User: The target is the head decoration protein from Xanthomonadaceae: MKSTPITATAFKTGNSPFLRGGSATFSNLSASAATLQGSDTEAGTYTTLATLPATSQTEVQNLPQWIKLSAAGTVYALAG

The starting antibody Fv, numbered sequentially along each chain, is: VH: EVKLLESGPGLVAPSESLSITCTISGFSGQPNMVSWIRQPPGKGLEWLGVIEGDRWTVFNSLFKSRLSITRDNSKSQVFLEMDSLQTDDTAMYYCAKDDERKYGEYWGQGTSVTVSS VL: EIVMTQSPKFMSTSIGDRVNITCKATQNILYELTWYQQKPGQSPQALIFLAMLLHTGVPARFTGSGSGTDFTLTINNVKSEDLADYFCLQDLWDHDTFGSGTKLEIK

Structure prediction before any mutation:
Amino acid sequence: MKSTPITATAFKTGNSPFLRGGSATFSNLSASAATLQGSDTEAGTYTTLATLPATSQTEVQNLPQWIKLSAAGTVYALAG
Amino acid sequence: EVKLLESGPGLVAPSESLSITCTISGFSGQPNMVSWIRQPPGKGLEWLGVIEGDRWTVFNSLFKSRLSITRDNSKSQVFLEMDSLQTDDTAMYYCAKDDERKYGEYWGQGTSVTVSS
Amino acid sequence: EIVMTQSPKFMSTSIGDRVNITCKATQNILYELTWYQQKPGQSPQALIFLAMLLHTGVPARFTGSGSGTDFTLTINNVKSEDLADYFCLQDLWDHDTFGSGTKLEIK
């Protein structure tokens, strides 16, 4: 299964065929929860899109143009 | 239910080209990634390449000069073309796709291609 | 190019045993590893993705572990239907690479 790592560095959703459809499932492989944040602009204010529980899969819809984690983590986006 | 089916020529002469069609049924929605894999008789799996969306292709560097992957979304078909076949290109050829909704993968049953005079 | 080396190449085991199959990458591939099972005469079937997550319908006796360069597929309580070839696949880079394969036979 193809996936894209999501980090604390802002990532443009349109740069990935997995994310440009506006939704994805996020796999958090860590034993700690992660926070997915988004913004319509790279340098804009990032707001919480979802909390990703430890060792979980979370579907998130309506992804903005820019996403990141609030802190470093082990999170992968699965397309779809 | 998603199904993939490979259809190819069966027998190809050396130096000729191969064309295989992967027909995908039971799927609709987002751009999908379709991969091509082959398996020579009695040997392991070799990844050939992938098409993502309409025209993003990535190829195994060992085959890149001889491969083309294209698609026709109106027919739910993906095409593998390989040029300049030699006898060591004899293999079972598979197409495969991810199923993000079910956290799984779908593989076709494969089509056997023999390269022989 | 990333080379994926599996060991052992061949293993014979008994029903009820625990089996470990290893895959080693020549470069750090993070968690970008998929395990496949190929039963005789069949297409490969994915078992585990992202090194440790079970695909839908895969029995819980299959587990995956590791990250970076060293990965392990564990089969607990081996059953007769587990007779197969097993392959790892790295999918981090712009071209994927399969491991060399492990043949598992049941005594």

Reply: All structures and binding effects discussed here are computed predictions, not measurements.

User: If the light L53N variant were built, would it beat the starting design at binding?

Reply: Probably not; it is predicted to fall far short. Light Leu53 in CDR-L2 rests against target Leu29, and with asparagine no reliable binding arrangement emerges. A polar amide is probably a poor partner for that hydrophobic side chain.

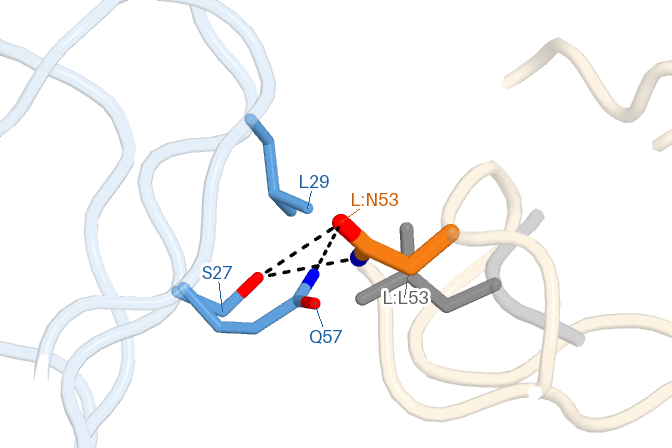
Light L53N is shown near target Ser27, Leu29 and Gln57, with the old side chain gray, the new one orange and target residues blue. Here and below, any dashes link polar atoms that lie close in one sampled model; the text goes by what most predictions agree on, which may be fewer bonds.

User: Does heavy Y103I enhance affinity, reduce it or leave it unchanged?

Reply: It reduces predicted affinity. Heavy Tyr103 in CDR-H3 lies against target Thr25, Gln57 and Leu78, whereas the isoleucine variant cannot be placed with confidence. A shorter, branched side chain may be unable to cover this partly polar patch.

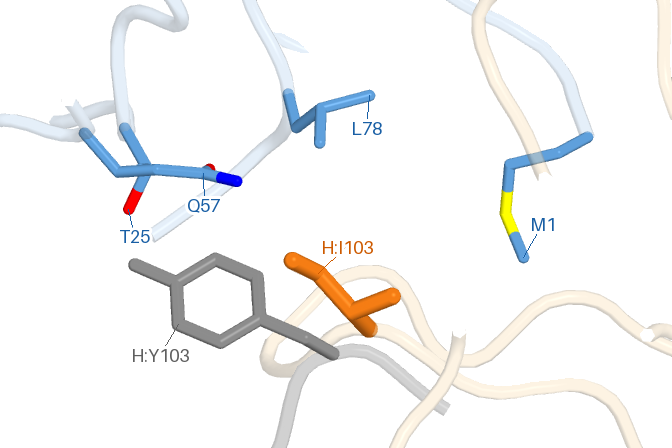
Heavy Y103I is shown with target Met1, Thr25, Gln57 and Leu78.

User: Is the effect of heavy Y103F + light L30F + light Y31L positive, negative or null?

Reply: Strongly negative, the prediction says, with no dependable model of the complex. Heavy Tyr103 loses its hydroxyl, light Leu30 grows where it grazes target Tyr76, and light Tyr31 gives up the ring that meets target Leu29, Thr74 and Tyr76. Either tyrosine could matter, but this step cannot separate the substitutions.

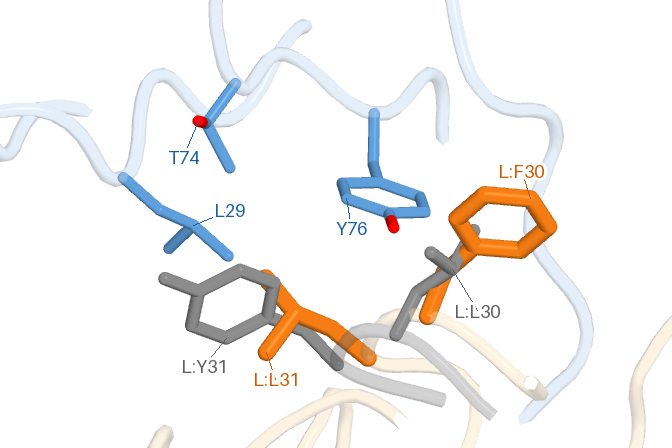
Light Y31L and L30F are shown with target Leu29, Thr74 and Tyr76.

User: Would light D91F bind better than the starting design?

Reply: No, it is expected to bind far worse. Light Asp91 in CDR-L3 sits at the fringe of target Met1 and Lys2, and the variant finds no convincing fit. A bulky, nonpolar ring probably suits the positively charged amino terminus and lysine poorly.

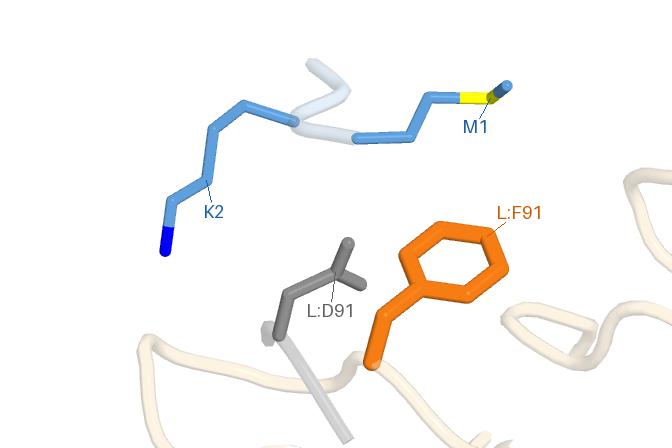
Light D91F is shown with target Met1 and Lys2.

User: How would you classify heavy D98I + heavy Y103W + light T34M?

Reply: As affinity-reducing, by prediction. Heavy Asp98 and light Thr34 originally hydrogen-bond to the backbone of target Lys2 and Met1, respectively. Their hydrophobic replacements are ill suited to that role, and tryptophan adds bulk at heavy 103. The variant's placement is uncertain, and no single substitution can be blamed.

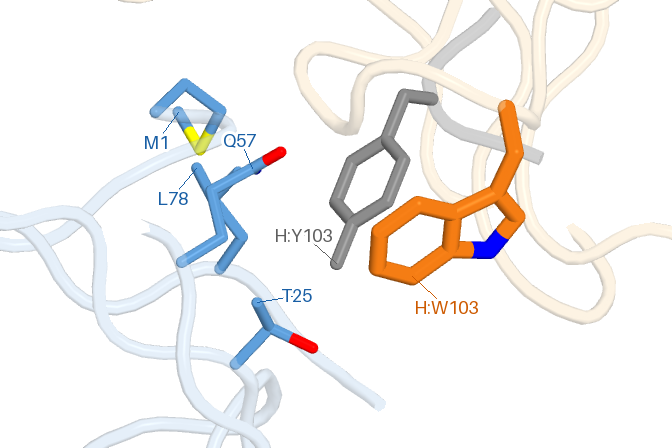
Heavy Y103W is shown with target Met1, Thr25, Gln57 and Leu78.

User: What effect does heavy G104E have on affinity?

Reply: A positive one in the prediction, making this the best design so far. Like the glycine, heavy Glu104 only brushes target Met1, although heavy Met33 gains contact with target Ala79. The benefit may be indirect, perhaps through the shape of CDR-H3.

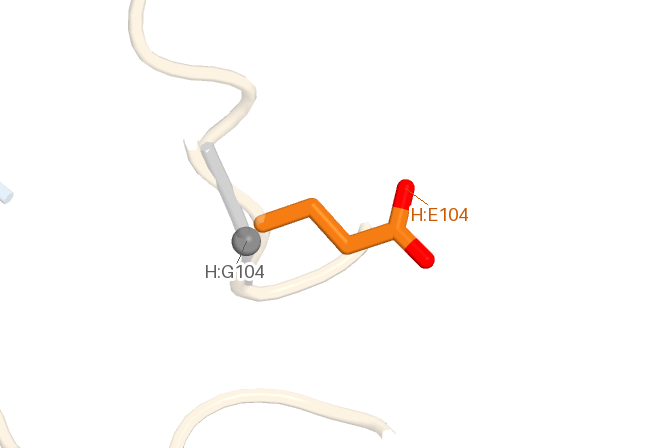
Heavy G104E is shown with no target residue close enough to draw.

User: Would adding light L92Y beat that design?

Reply: Probably not; modelled binding is far weaker. Light Leu92 skims target Lys2, while tyrosine makes no lasting target contact. On the heavy chain, Met33 loses target Ala79, Glu100 loses target Gly80, and Glu52 loses a salt bridge to target Arg20. The larger ring may shift how the two chains sit on the target.

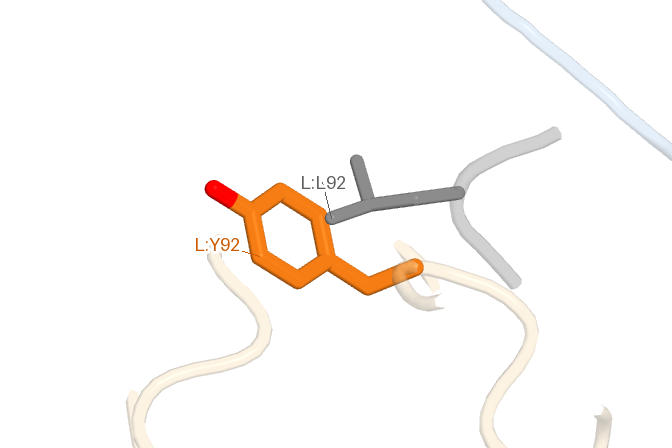
Light L92Y is shown with no target residue near enough to include.

User: Is light L30I enhancing, reducing or neutral?

Reply: It is computed to reduce affinity relative to the G104E design. Both side chains merely graze target Tyr76. Light Thr34 picks up a hydrogen bond to the backbone of target Met1, while heavy Met33 loses target Ala79. That trade does not clearly explain the decline.

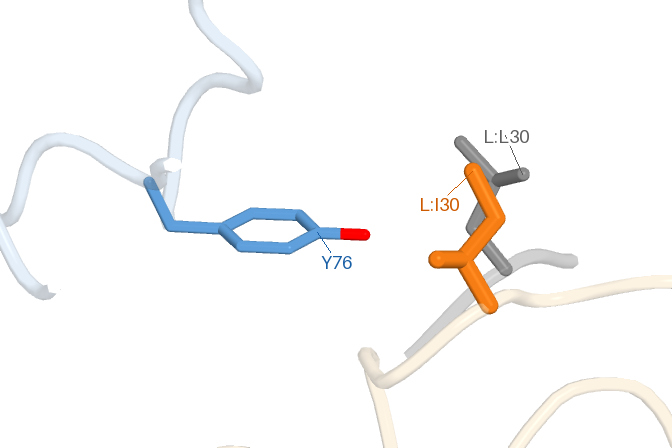
Light L30I is shown with target Tyr76.

User: Which way does heavy G53R + heavy E100G + light D91E move affinity?

Reply: Upward, by prediction, so all three join G104E in the best design so far. Heavy Arg53 just reaches target Gly21, where glycine had no steady contact, and neighbouring heavy Asp54 gains a salt bridge to target Arg20. At heavy 100, glutamate's packing against target Leu78, Ala79 and Gly80 gives way to a backbone-to-backbone hydrogen bond with Ala79.

Light Glu91 hydrogen-bonds to the backbone of target Met1 and rests against Lys2, plausibly because it reaches farther than aspartate. Any of these changes could contribute.

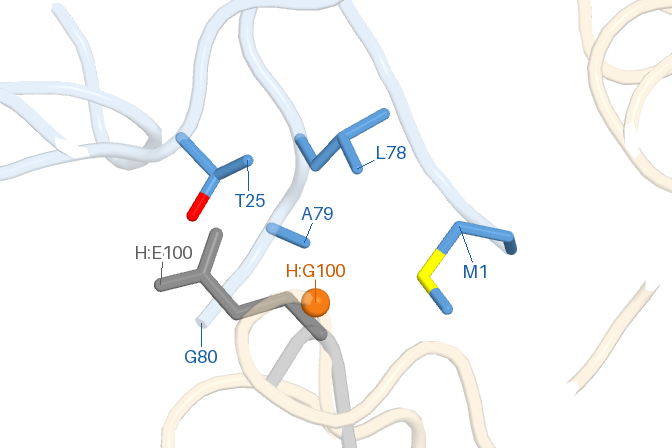
Heavy E100G is shown with target Met1, Thr25, Leu78, Ala79 and Gly80.

User: Would heavy R101N improve on this combination?

Reply: No, it is predicted to fall far behind. Heavy Arg101 forms a salt bridge with target Glu59, whereas the shorter, uncharged asparagine only brushes target Thr25, Ala79 and Gly80. Losing the charge pair probably outweighs a new contact between light Leu50 and target Leu78.

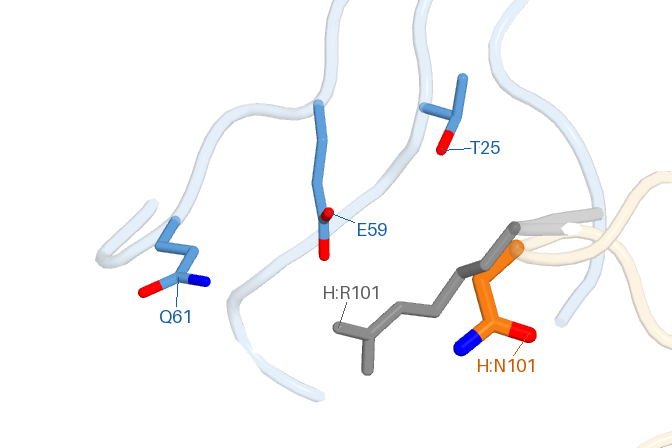
Heavy R101N is shown with target Thr25, Glu59 and Gln61.

User: Which class does heavy D98N fall into?

Reply: Strongly affinity-reducing, as modelled. Asparagine still lies against target Met1 but loses aspartate's hydrogen bond to the backbone of target Lys2. Heavy Glu105 and light His55 lose their interactions with Met1, and heavy Met33 loses target Pro17. New contacts from heavy Arg101 to target Gly80 and heavy Tyr103 to target Ser27 do not compensate. Since the size hardly changes, the carboxylate itself seems important.

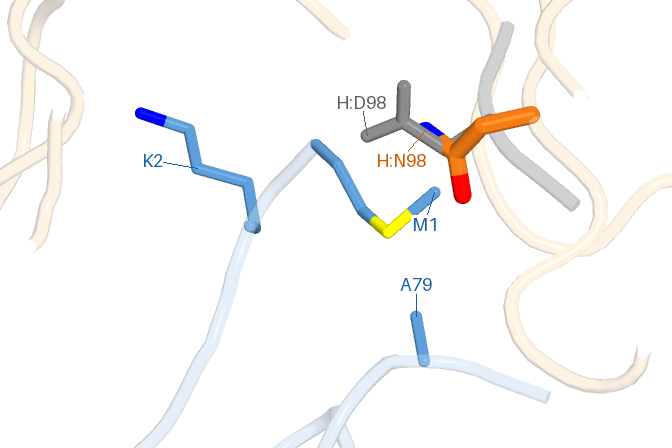
Heavy D98N is shown with target Met1, Lys2 and Ala79.

User: Is heavy D99G positive, negative or null?

Reply: Negative for predicted affinity. Heavy Asp99 lightly touches target Met1 and Ala79, and glycine keeps neither contact. The flanking hydrogen bonds, heavy Asp98 to target Lys2 and heavy Gly100 to target Ala79, also disappear, suggesting that Asp99 supports the loop's shape.

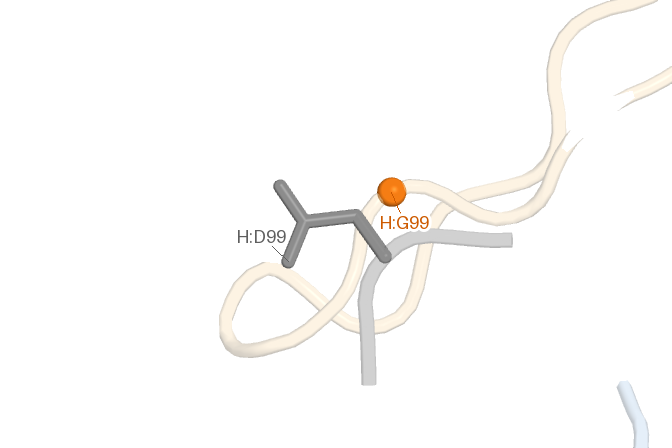
Heavy D99G is shown with no target residue within drawing range.

User: Would heavy D99Y outdo the best design so far?

Reply: Probably not; it is expected to bind less well. Tyrosine makes only glancing contact with target Met1, Ala79 and Gly80, and light Thr34 gains a hydrogen bond to the Met1 backbone. These contacts do not explain the loss, though both replacements point to a preference for aspartate.

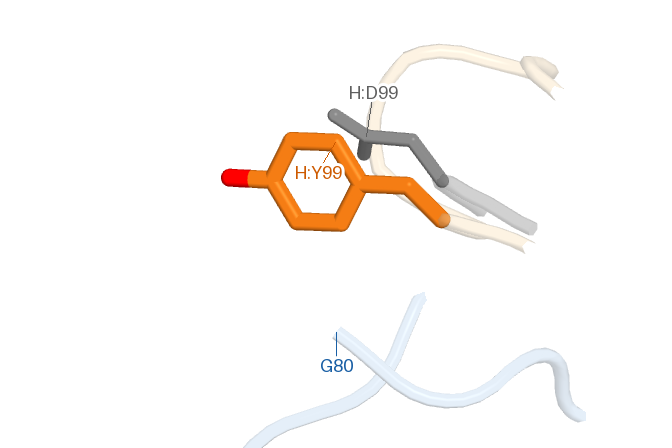
Heavy D99Y is shown with target Gly80.

User: How does light L30F classify on its own?

Reply: As about neutral for predicted affinity, and it is not kept. Phenylalanine, like leucine, hardly engages target Tyr76. This hints that the third step's loss involves the tyrosine substitutions, although the surrounding design now differs.

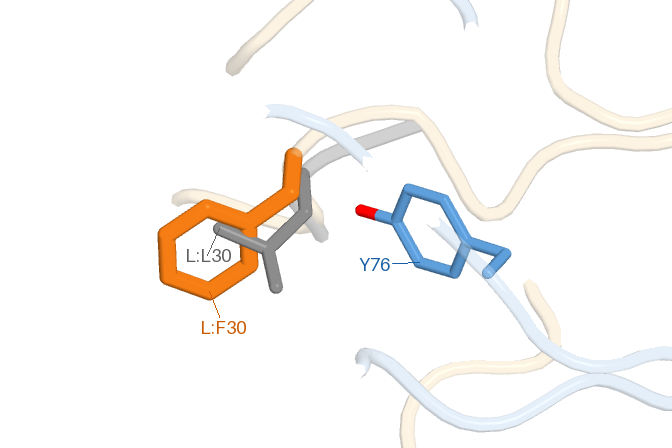
Light L30F is shown with target Tyr76.

User: What is the effect of light E32Q?

Reply: Positive in the prediction, and it is kept. Light Gln32 in CDR-L1 retains glutamate's hydrogen bond to target Ser3 and its packing against Tyr76, and adds a hydrogen bond to the Ser3 backbone. An amide can donate as well as accept hydrogen bonds, which may explain the gain.

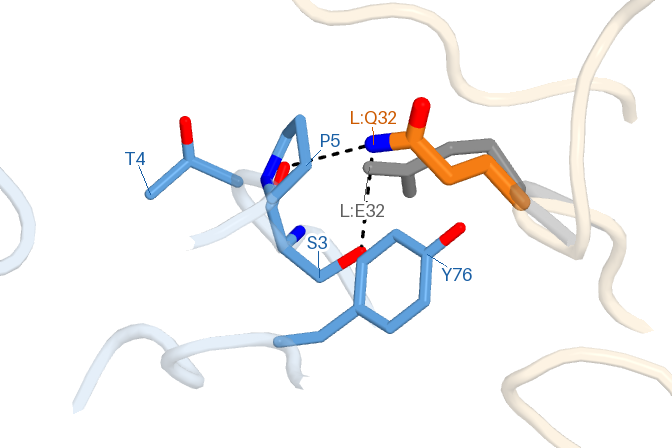
Light E32Q is shown with target Ser3, Thr4, Pro5 and Tyr76.

User: Which design is best overall?

Reply: The one carrying heavy G53R + E100G + G104E and light E32Q + D91E, which is predicted to bind far better than the start: VH: EVKLLESGPGLVAPSESLSITCTISGFSGQPNMVSWIRQPPGKGLEWLGVIERDRWTVFNSLFKSRLSITRDNSKSQVFLEMDSLQTDDTAMYYCAKDDGRKYEEYWGQGTSVTVSS VL: EIVMTQSPKFMSTSIGDRVNITCKATQNILYQLTWYQQKPGQSPQALIFLAMLLHTGVPARFTGSGSGTDFTLTINNVKSEDLADYFCLQELWDHDTFGSGTKLEIK

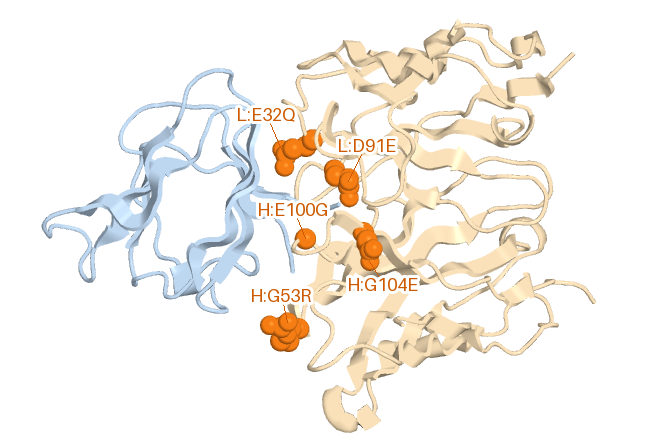
The final complex is shown with the target pale blue, the binder pale orange and side chains that differ from the start as orange spheres.

User: What does this target want from a binder?

Reply: The predictions favor acidic and polar groups around the target's amino terminus. Heavy Asp98 and Glu105 and light Thr34 and Glu91 hydrogen-bond to its backbone, light Asp96 pairs with target Lys2, and light Gln32 offers an amide to target Ser3. Elsewhere they favor complementary charges, with heavy Arg101 beside target Glu59, and heavy Glu52 and Asp54 beside target Arg20.

They also favor aromatic and hydrophobic cover: heavy Tyr103 over target Thr25, Gln57 and Leu78, light Tyr31 over target Leu29 and Tyr76, and light Leu53 against Leu29. Heavy Asp99, heavy Glu104 and light Leu92 are preferred despite little direct contact, while heavy Arg53, heavy Gly100 and light Glu91 are supported only as a group.

The predictions argue against neutralizing heavy 98 or 101, making light 53 polar, placing isoleucine at heavy 103 or light 30, and putting aromatic rings at light 91, light 92 or heavy 99.